Substitutions in a minibinder against a SLAP domain-containing protein

The target is a SLAP domain-containing protein from Ornithinibacillus.

Target sequence: MQRLIYEDAWARTISEKDRIIIENSFKNALPKGNSIEITLVRWDMNYKNELLLIALIHNYTKHDFPFIKRNLQYVHNGRIFAENTFTYPNLVVQARTSMPWTFIFPKGSYKENEEFDNGSIEIVDRA

Starting binder sequence, the first template: MEEIDEKASGKELLDQLERELAKYPPDVAAPFQYNYVRTREEAEDNEEELRAFALRALRVLKEQ

Predicted structure:
Amino acid sequence: MQRLIYEDAWARTISEKDRIIIENSFKNALPKGNSIEITLVRWDMNYKNELLLIALIHNYTKHDFPFIKRNLQYVHNGRIFAENTFTYPNLVVQARTSMPWTFIFPKGSYKENEEFDNGSIEIVDRA
Amino acid sequence: MEEIDEKASGKELLDQLERELAKYPPDVAAPFQYNYVRTREEAEDNEEELRAFALRALRVLKEQ
């Protein structure tokens, strides 16, 4: 059975309002048959003009998923509006576990004047 | 990390949090970035909420 697990800093700092939003996203997620899937929850911008994509990372496999050199694309209407390769050494998504996470896209890795709420996030593995 | 002034305003504590987050690697900072931005946007006029979040976040970050 899939579990919703929060990284420690997330668990200790998230508001109750946002916790409910995350729980609803987890409850409503429908696996599409992929091993790893990402559900976009929210987007925002920080003080350094970095794009924040807040998402739920679903590991539907029986193996832990380390987040090392994972290329992510935000795609809307068949077009890429943000792309970055992430290495988060402290982020290991356990087997059968969904975890919320913030993906920080640096300035220059996303198209400006876009709203990031109707597209999808894809992991584009490199061979 | 700078000492946490528990008598500072919510805005001053959030400004401190912003400066401290810049000192950490992205995977350490990422959990705080979302909640920082959300709080600054949604609780801008709610001093109690700003202070409560900022103090909690700074204390958690200090443990890193």

Every structure here is computed, and every verdict on binding comes from assessing those structures rather than from measurement.

1. Does the binder's predicted recognition of the target suffer with tryptophan in place of Pro31 and lysine in place of Glu41? Result: Yes, predicted recognition is compromised, and the template stays. In the binder's second helix, Trp31 meets target Ala9, Trp10 and Trp101 as proline does, while Lys41 turns a like-charge approach to target Asp44 into a salt bridge. Binder Phe32, however, loses target Ala9. The bulky indole may displace its neighbor, though the two substitutions cannot be judged separately.

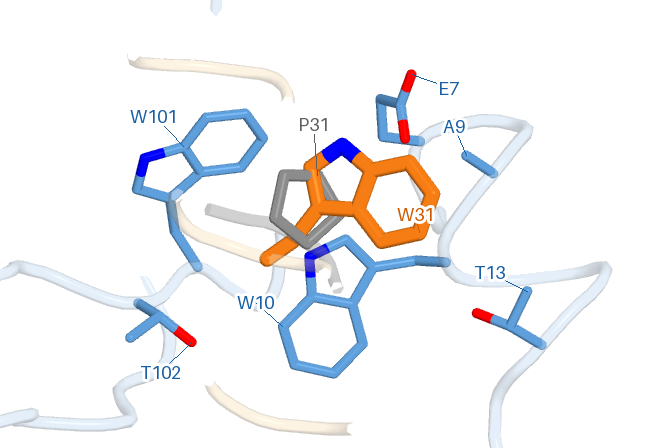
Tryptophan in place of Pro31 near target Ala9, Trp10 and Trp101, with the old side chain gray, the new one orange and target residues blue. These views use one predicted model apiece and draw its polar contacts as dashes; the discussion ignores those that don't recur across predictions.

2. Would proline in place of Ala30 and tyrosine in place of Arg38 hurt how this binder sticks to the target? Result: Yes, they are predicted to hurt badly, and the variant cannot be placed with confidence. In the template, Ala30 rests on target Trp101 and Arg38 forms a salt bridge with target Asp18. Proline could distort the helix and tyrosine lacks the charge, so either may be responsible.

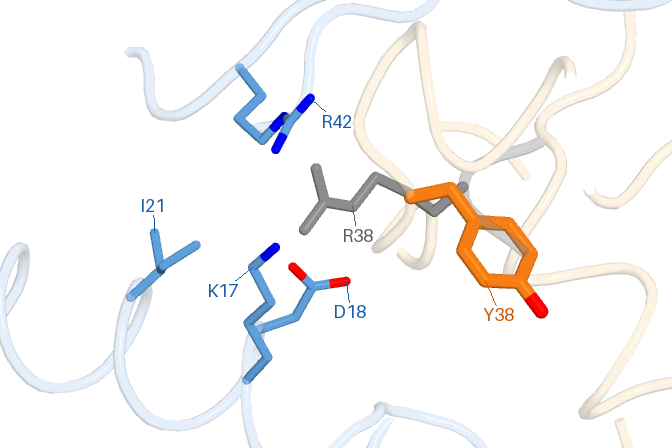
Tyrosine in place of Arg38, laid onto the template's pose near target Lys17, Asp18 and Arg42.

3. Can I order leucine in place of Ala30 without worrying about losing binding? Result: No, predicted binding drops sharply, and no reliable complex emerges. This lone substitution replaces the methyl group lying against target Trp101 with a much larger branched chain. The likely lesson is that this spot has little spare room, even for a hydrophobic residue.

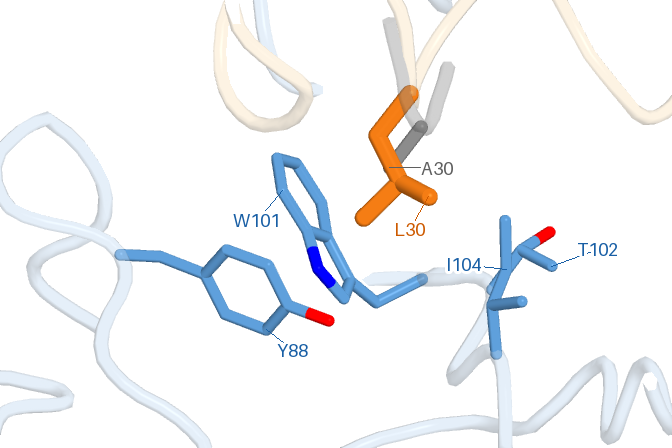
Leucine in place of Ala30, with target Tyr88, Trp101, Thr102 and Ile104.

4. Do phenylalanine in place of Pro31 and asparagine in place of Arg38 confer improved recognition of the target? Result: No, predicted recognition worsens, and the binding mode is uncertain. Phenylalanine may fit poorly where proline nestles against target Ala9, Trp10 and Trp101. Short, neutral asparagine also cannot reproduce arginine's salt bridge to target Asp18.

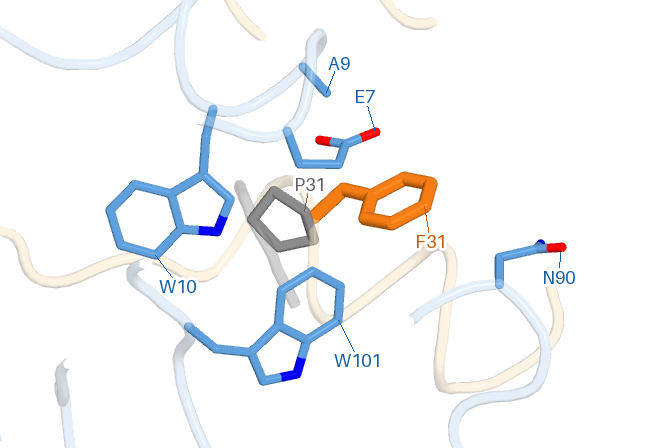
Phenylalanine in place of Pro31, with target Ala9, Trp10 and Trp101.

5. Is there any binding benefit from asparagine in place of Asp27 and arginine in place of Tyr34? Result: None. The pair is a large predicted liability, with no dependable placement on the target. Asp27 lies against the target's Tyr88, Pro89 and Asn90 and hydrogen-bonds to the last, while Tyr34 contacts target Asp18, Arg42 and Ile54. Asparagine may weaken those hydrogen bonds, and arginine may suit neither the nonpolar Ile54 nor the positive Arg42.

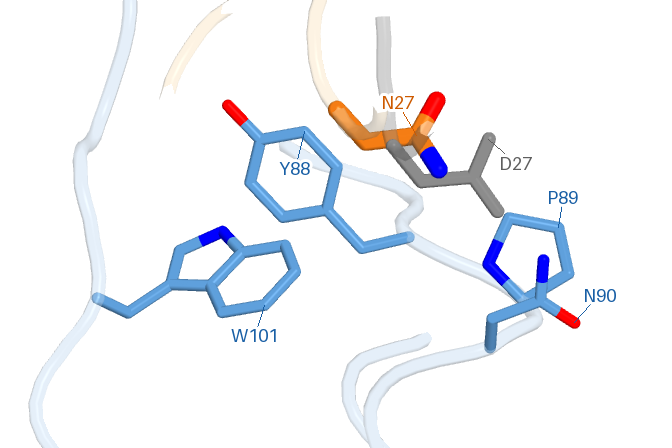
Asparagine in place of Asp27, laid onto the template's pose near target Tyr88, Pro89 and Asn90.

6. Does tyrosine in place of Asn35 compromise recognition of the target? Result: No, predicted recognition is essentially unaffected, and the template is kept. The hydrogen bond to target Thr13 disappears, and tyrosine only grazes target Leu52. The binder shifts, gaining a salt bridge from its Glu49 to target Lys17 but losing contacts with target Asn46, Tyr47 and Ile54. Gains and losses appear to cancel.

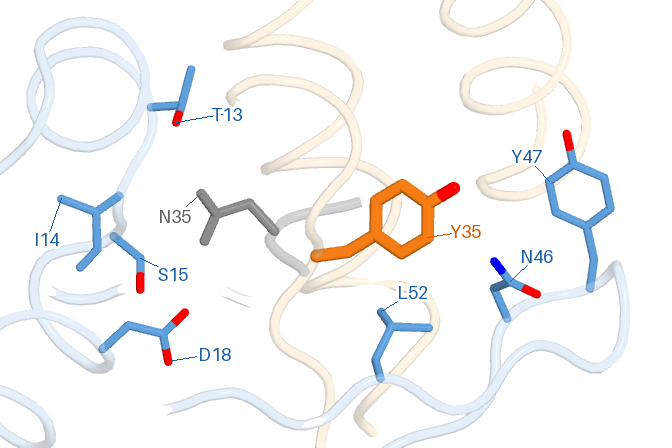
Tyrosine in place of Asn35, with target Thr13, Asp18 and Leu52.

7. Would leucine in place of Pro31 and tyrosine in place of Arg56 hurt binding? Result: Yes, they are predicted to hurt severely, leaving no trustworthy model of the complex. Arg56, in the binder's third helix, donates a hydrogen bond to the backbone of target Arg12, which tyrosine may be unable to match. Leucine may also fit the target's Trp10 and Trp101 less well than proline's compact ring does.

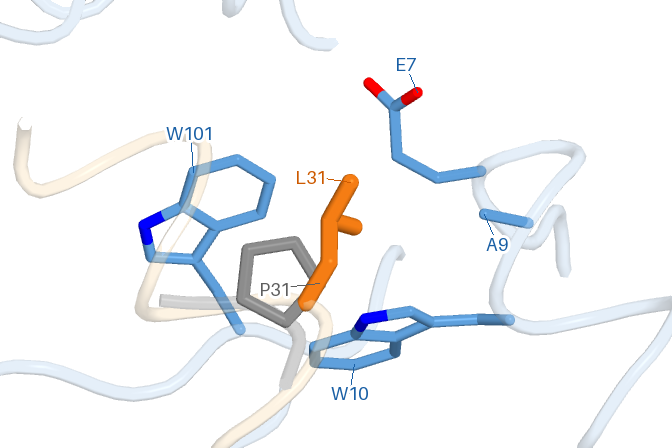
Leucine in place of Pro31, with target Ala9, Trp10 and Trp101.

8. Can I order isoleucine in place of Leu21 without worrying about losing binding? Result: Yes, binding is expected to hold steady, although the template is not replaced. Leu21, in the binder's first helix, merely brushes target Tyr47, and isoleucine makes no lasting contact. Binder Asn35 gains some packing on target Thr13. A conservative substitution at the rim evidently matters little.

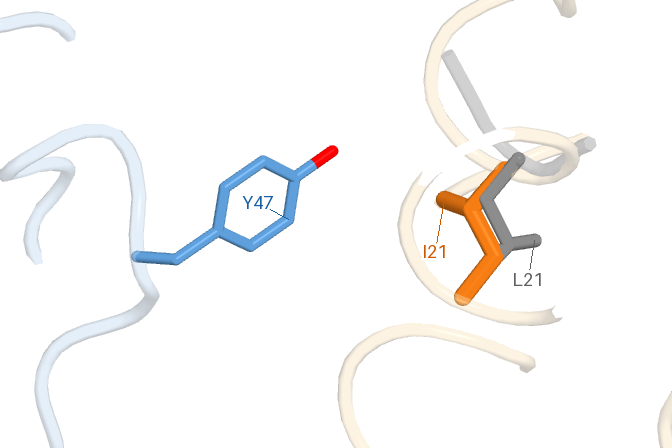
Isoleucine in place of Leu21, with target Tyr47.

9. Do glutamine in place of Glu18 and leucine in place of Tyr36 confer improved recognition? Result: Yes, predicted recognition improves, and this variant becomes the template. Both original residues lie against Tyr47, in a target loop. Gln18 keeps that contact without the charge, Leu36 has no consistent partner, and binder Gln33 loses its hydrogen bond to target Asn46. These contacts do not explain the gain, and neither substitution can claim it alone.

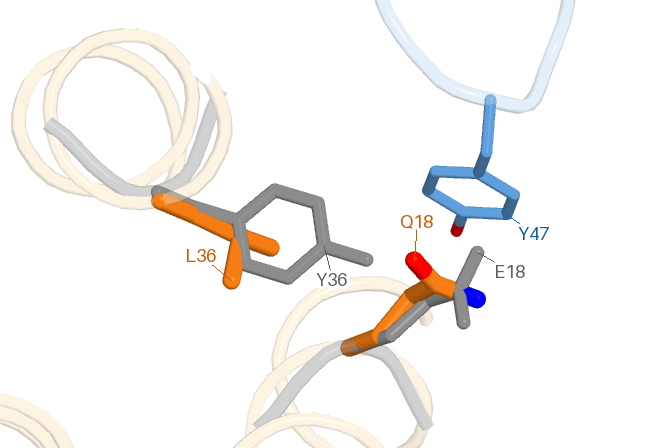
Glutamine in place of Glu18 and leucine in place of Tyr36, with target Tyr47.

10. Is there any binding benefit from phenylalanine in place of Tyr34 and histidine in place of Arg38? Result: None. Together they are a predicted liability. Phe34 keeps target Ile54 but trades Thr102 for Trp10, Thr13 and Ile14. His38 barely reaches target Arg42, which the like-charged arginine sits near. The binder shifts, its Val37 leaving target Asp44 and Asn46 and its Asn35 losing the bond to target Thr13. The tyrosine hydroxyl or the long arginine may help hold the helix in position.

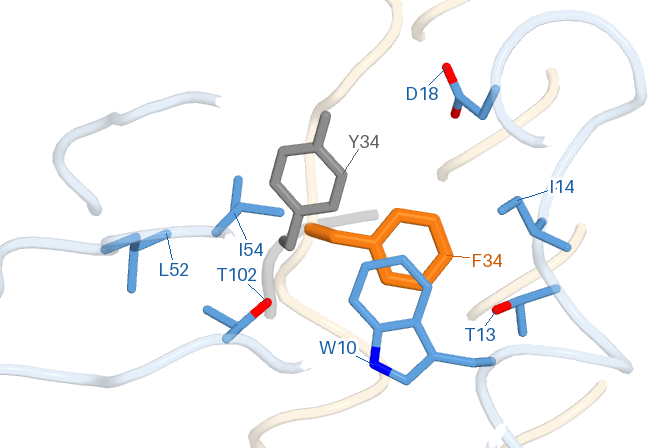
Phenylalanine in place of Tyr34, with target Trp10, Thr13, Ile14, Ile54 and Thr102.

11. Do aspartate in place of Pro26 and alanine in place of Asn35 compromise recognition? Result: No, predicted recognition improves, and both substitutions join the template. Pro26 only skims target Tyr88, whereas Asp26 lies against target Ile104. Ala35 packs against target Thr13 instead of hydrogen-bonding to it. Binder Ala30 and Arg38 gain packing on target Thr102 and Asp18 respectively, and binder Gln33 recovers its bond to target Asn46. The helix seems to seat more closely, through either substitution or both.

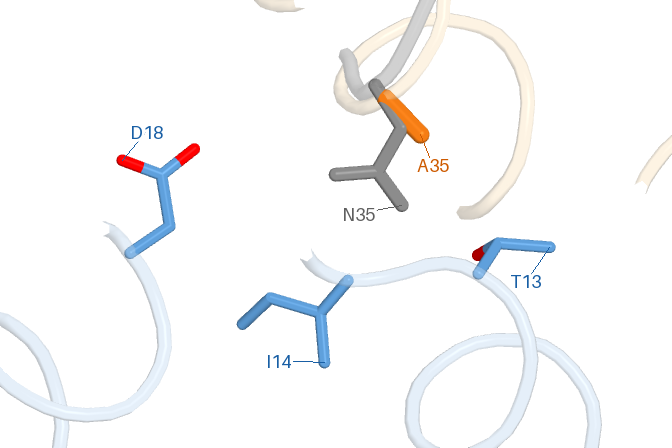
Alanine in place of Asn35, with target Thr13, Ile14 and Asp18.

12. Would glutamine in place of Glu41 and proline in place of Glu42 hurt binding? Result: Yes, the predicted harm is large. Gln41 removes a negative charge near target Asp44 but makes only glancing contacts, and Pro42 gives up the salt bridge to target Lys17. Despite some new contacts elsewhere, binder Tyr34, Ala35 and Arg56 lose their links to target Thr102, Thr13 and Arg12 respectively. Proline, which cannot donate a backbone hydrogen bond, plausibly disturbs the helix.

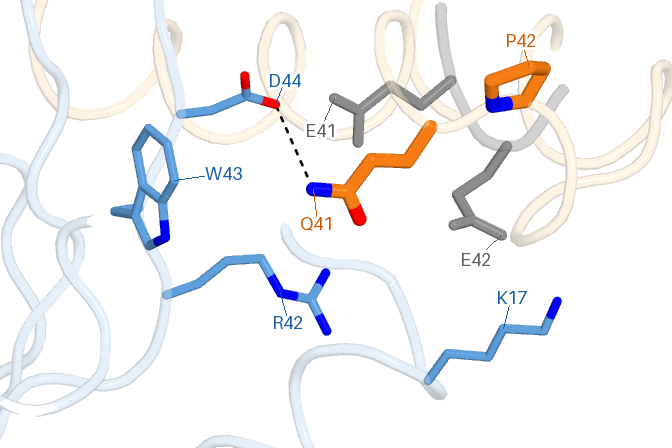
Glutamine in place of Glu41 and proline in place of Glu42, with target Lys17, Arg42 and Asp44.

13. Can I order phenylalanine in place of Gln18 and tyrosine in place of Pro31 without worrying about losing binding? Result: No, binding is expected to fall steeply, and the variant finds no convincing position. Gln18 lies against target Tyr47, and Pro31 against target Ala9, Trp10 and Trp101. Earlier setbacks involving Pro31 make tyrosine the natural suspect, but phenylalanine is not cleared.

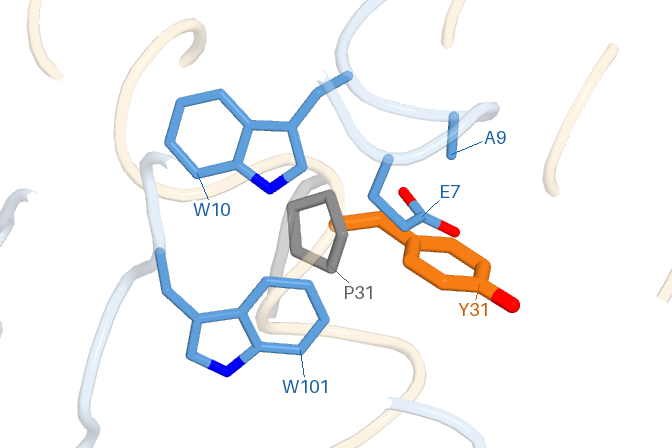
Tyrosine in place of Pro31, with target Ala9, Trp10 and Trp101.

14. Do tryptophan in place of Asp26 and lysine in place of Glu63 confer improved recognition? Result: No, predicted recognition is far worse, and the arrangement of the complex is unresolved. Lysine puts a positive charge where Glu63, in the third helix, forms a salt bridge with target Arg12. Tryptophan may also be too large for aspartate's place beside target Ile104.

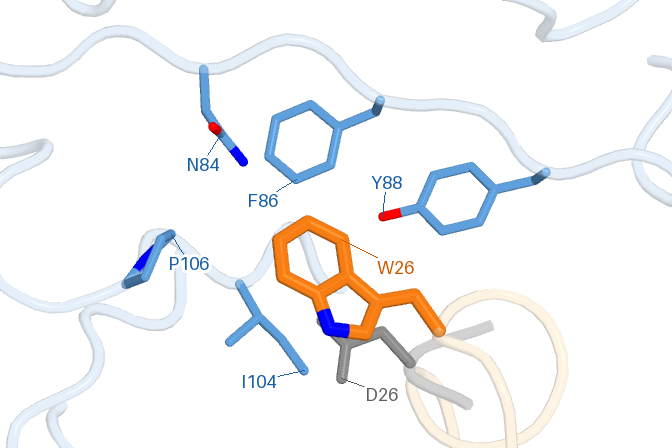
Tryptophan in place of Asp26, with target Phe86, Tyr88 and Ile104.

15. Is there any binding benefit from leucine in place of Phe32 and serine in place of Glu42? Result: None. Predicted binding weakens. Phe32 spans target Ala9 and Thr13, but the smaller leucine reaches only Thr13. Serine loses the salt bridge to target Lys17, and binder Ala35 comes away from target Thr13. A new backbone hydrogen bond between binder Gln18 and target Tyr47 apparently does not compensate.

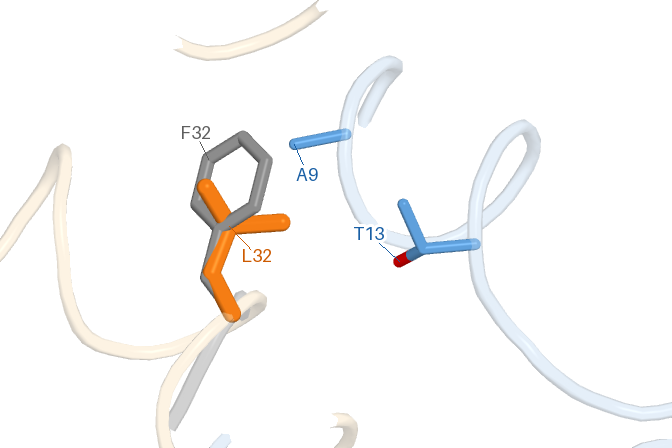
Leucine in place of Phe32, with target Ala9 and Thr13.

16. Do valine in place of Pro31 and aspartate in place of Glu42 compromise recognition? Result: Yes, predicted recognition is compromised. Valine keeps proline's partners, and aspartate keeps the salt bridge to target Lys17. Binder Asp26 leaves target Ile104, but other contacts form, so the contacts give no clear explanation. Since even modest valine appears in a poorer variant, proline may contribute backbone shape as well as compactness.

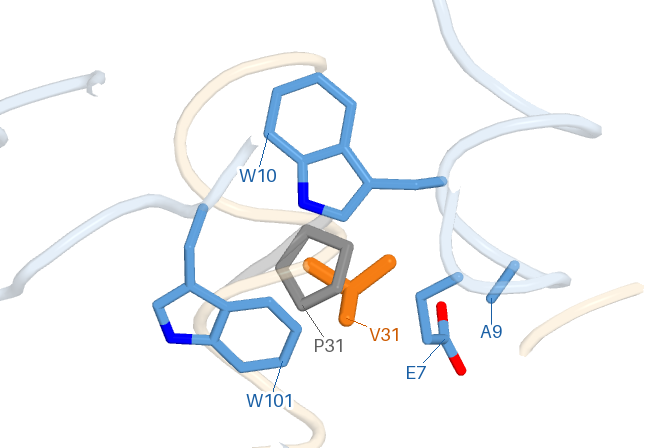
Valine in place of Pro31, with target Ala9, Trp10 and Trp101.

17. Would arginine in place of Phe53 hurt how this binder sticks to the target? Result: No, it is predicted to help, and it is carried forward. In the third helix, Phe53 grazes target Thr13, while Arg53 grazes target Ser15. Binder Tyr34 gains a hydrogen bond and binder Glu41 a salt bridge, both to target Arg42, and binder Leu36 reaches target Tyr47. The salt bridge from binder Glu42 to target Lys17 goes, as does some packing by binder Ala35 and Arg38. The benefit is probably indirect, arising from a small resettling of the interface.

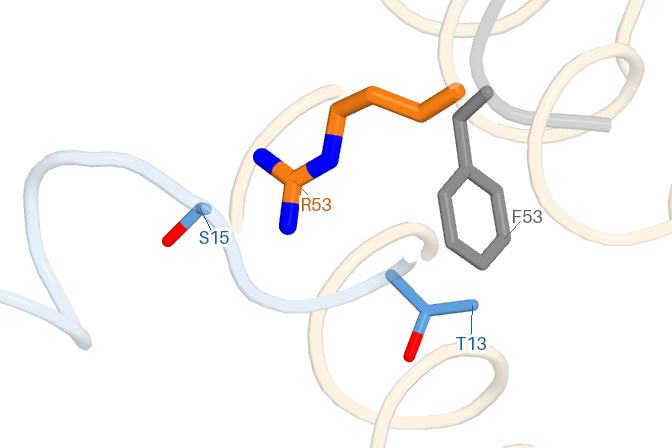
Arginine in place of Phe53, with target Thr13 and Ser15.

Variant 17 is the best design overall, carrying Gln18, Asp26, Ala35, Leu36 and Arg53. It is predicted to bind far better than the starting binder, and its interface is modelled with confidence.

Final binder sequence: MEEIDEKASGKELLDQLQRELAKYPDDVAAPFQYALVRTREEAEDNEEELRARALRALRVLKEQ

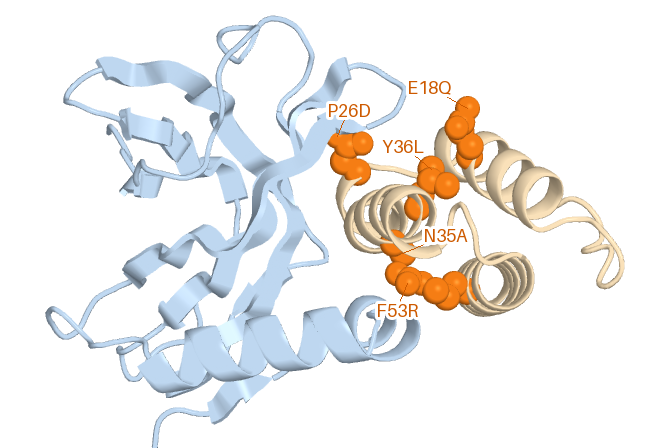
The whole final complex, with the target pale blue, the binder pale orange and side chains that differ from the start as orange spheres.

The predictions favor a binder whose second helix carries most of the interface, with compact Ala30 and Pro31 against the target's Trp101 and Trp10. Around them, Asp27 hydrogen-bonds to the backbone of target Asn90, Phe32 covers target Ala9 and Thr13, and Gln33 hydrogen-bonds to target Asn46. Binder Tyr34 offers a ring to target Trp10 and Ile54 and a hydroxyl to target Asp18 and Arg42, while Val37 supplies nonpolar packing on target Leu52.

The favored charges pair binder Arg38 with target Asp18, binder Glu41 with target Arg42, and binder Glu63 with target Arg12. Binder Arg56 and Val60 also hold target Arg12, through a backbone hydrogen bond and packing. Gains come from the margins, with neutral Gln18 and Leu36 by target Tyr47, small Asp26 and Ala35, and arginine at position 53.

The predictions argue most directly against bulk at binder position 30. Every variant that replaces Pro31, Tyr34, Arg38 or Glu42 also fares worse, as do those adding proline to the second helix or reversing the charge at position 63, although each carries a second substitution that may share the blame.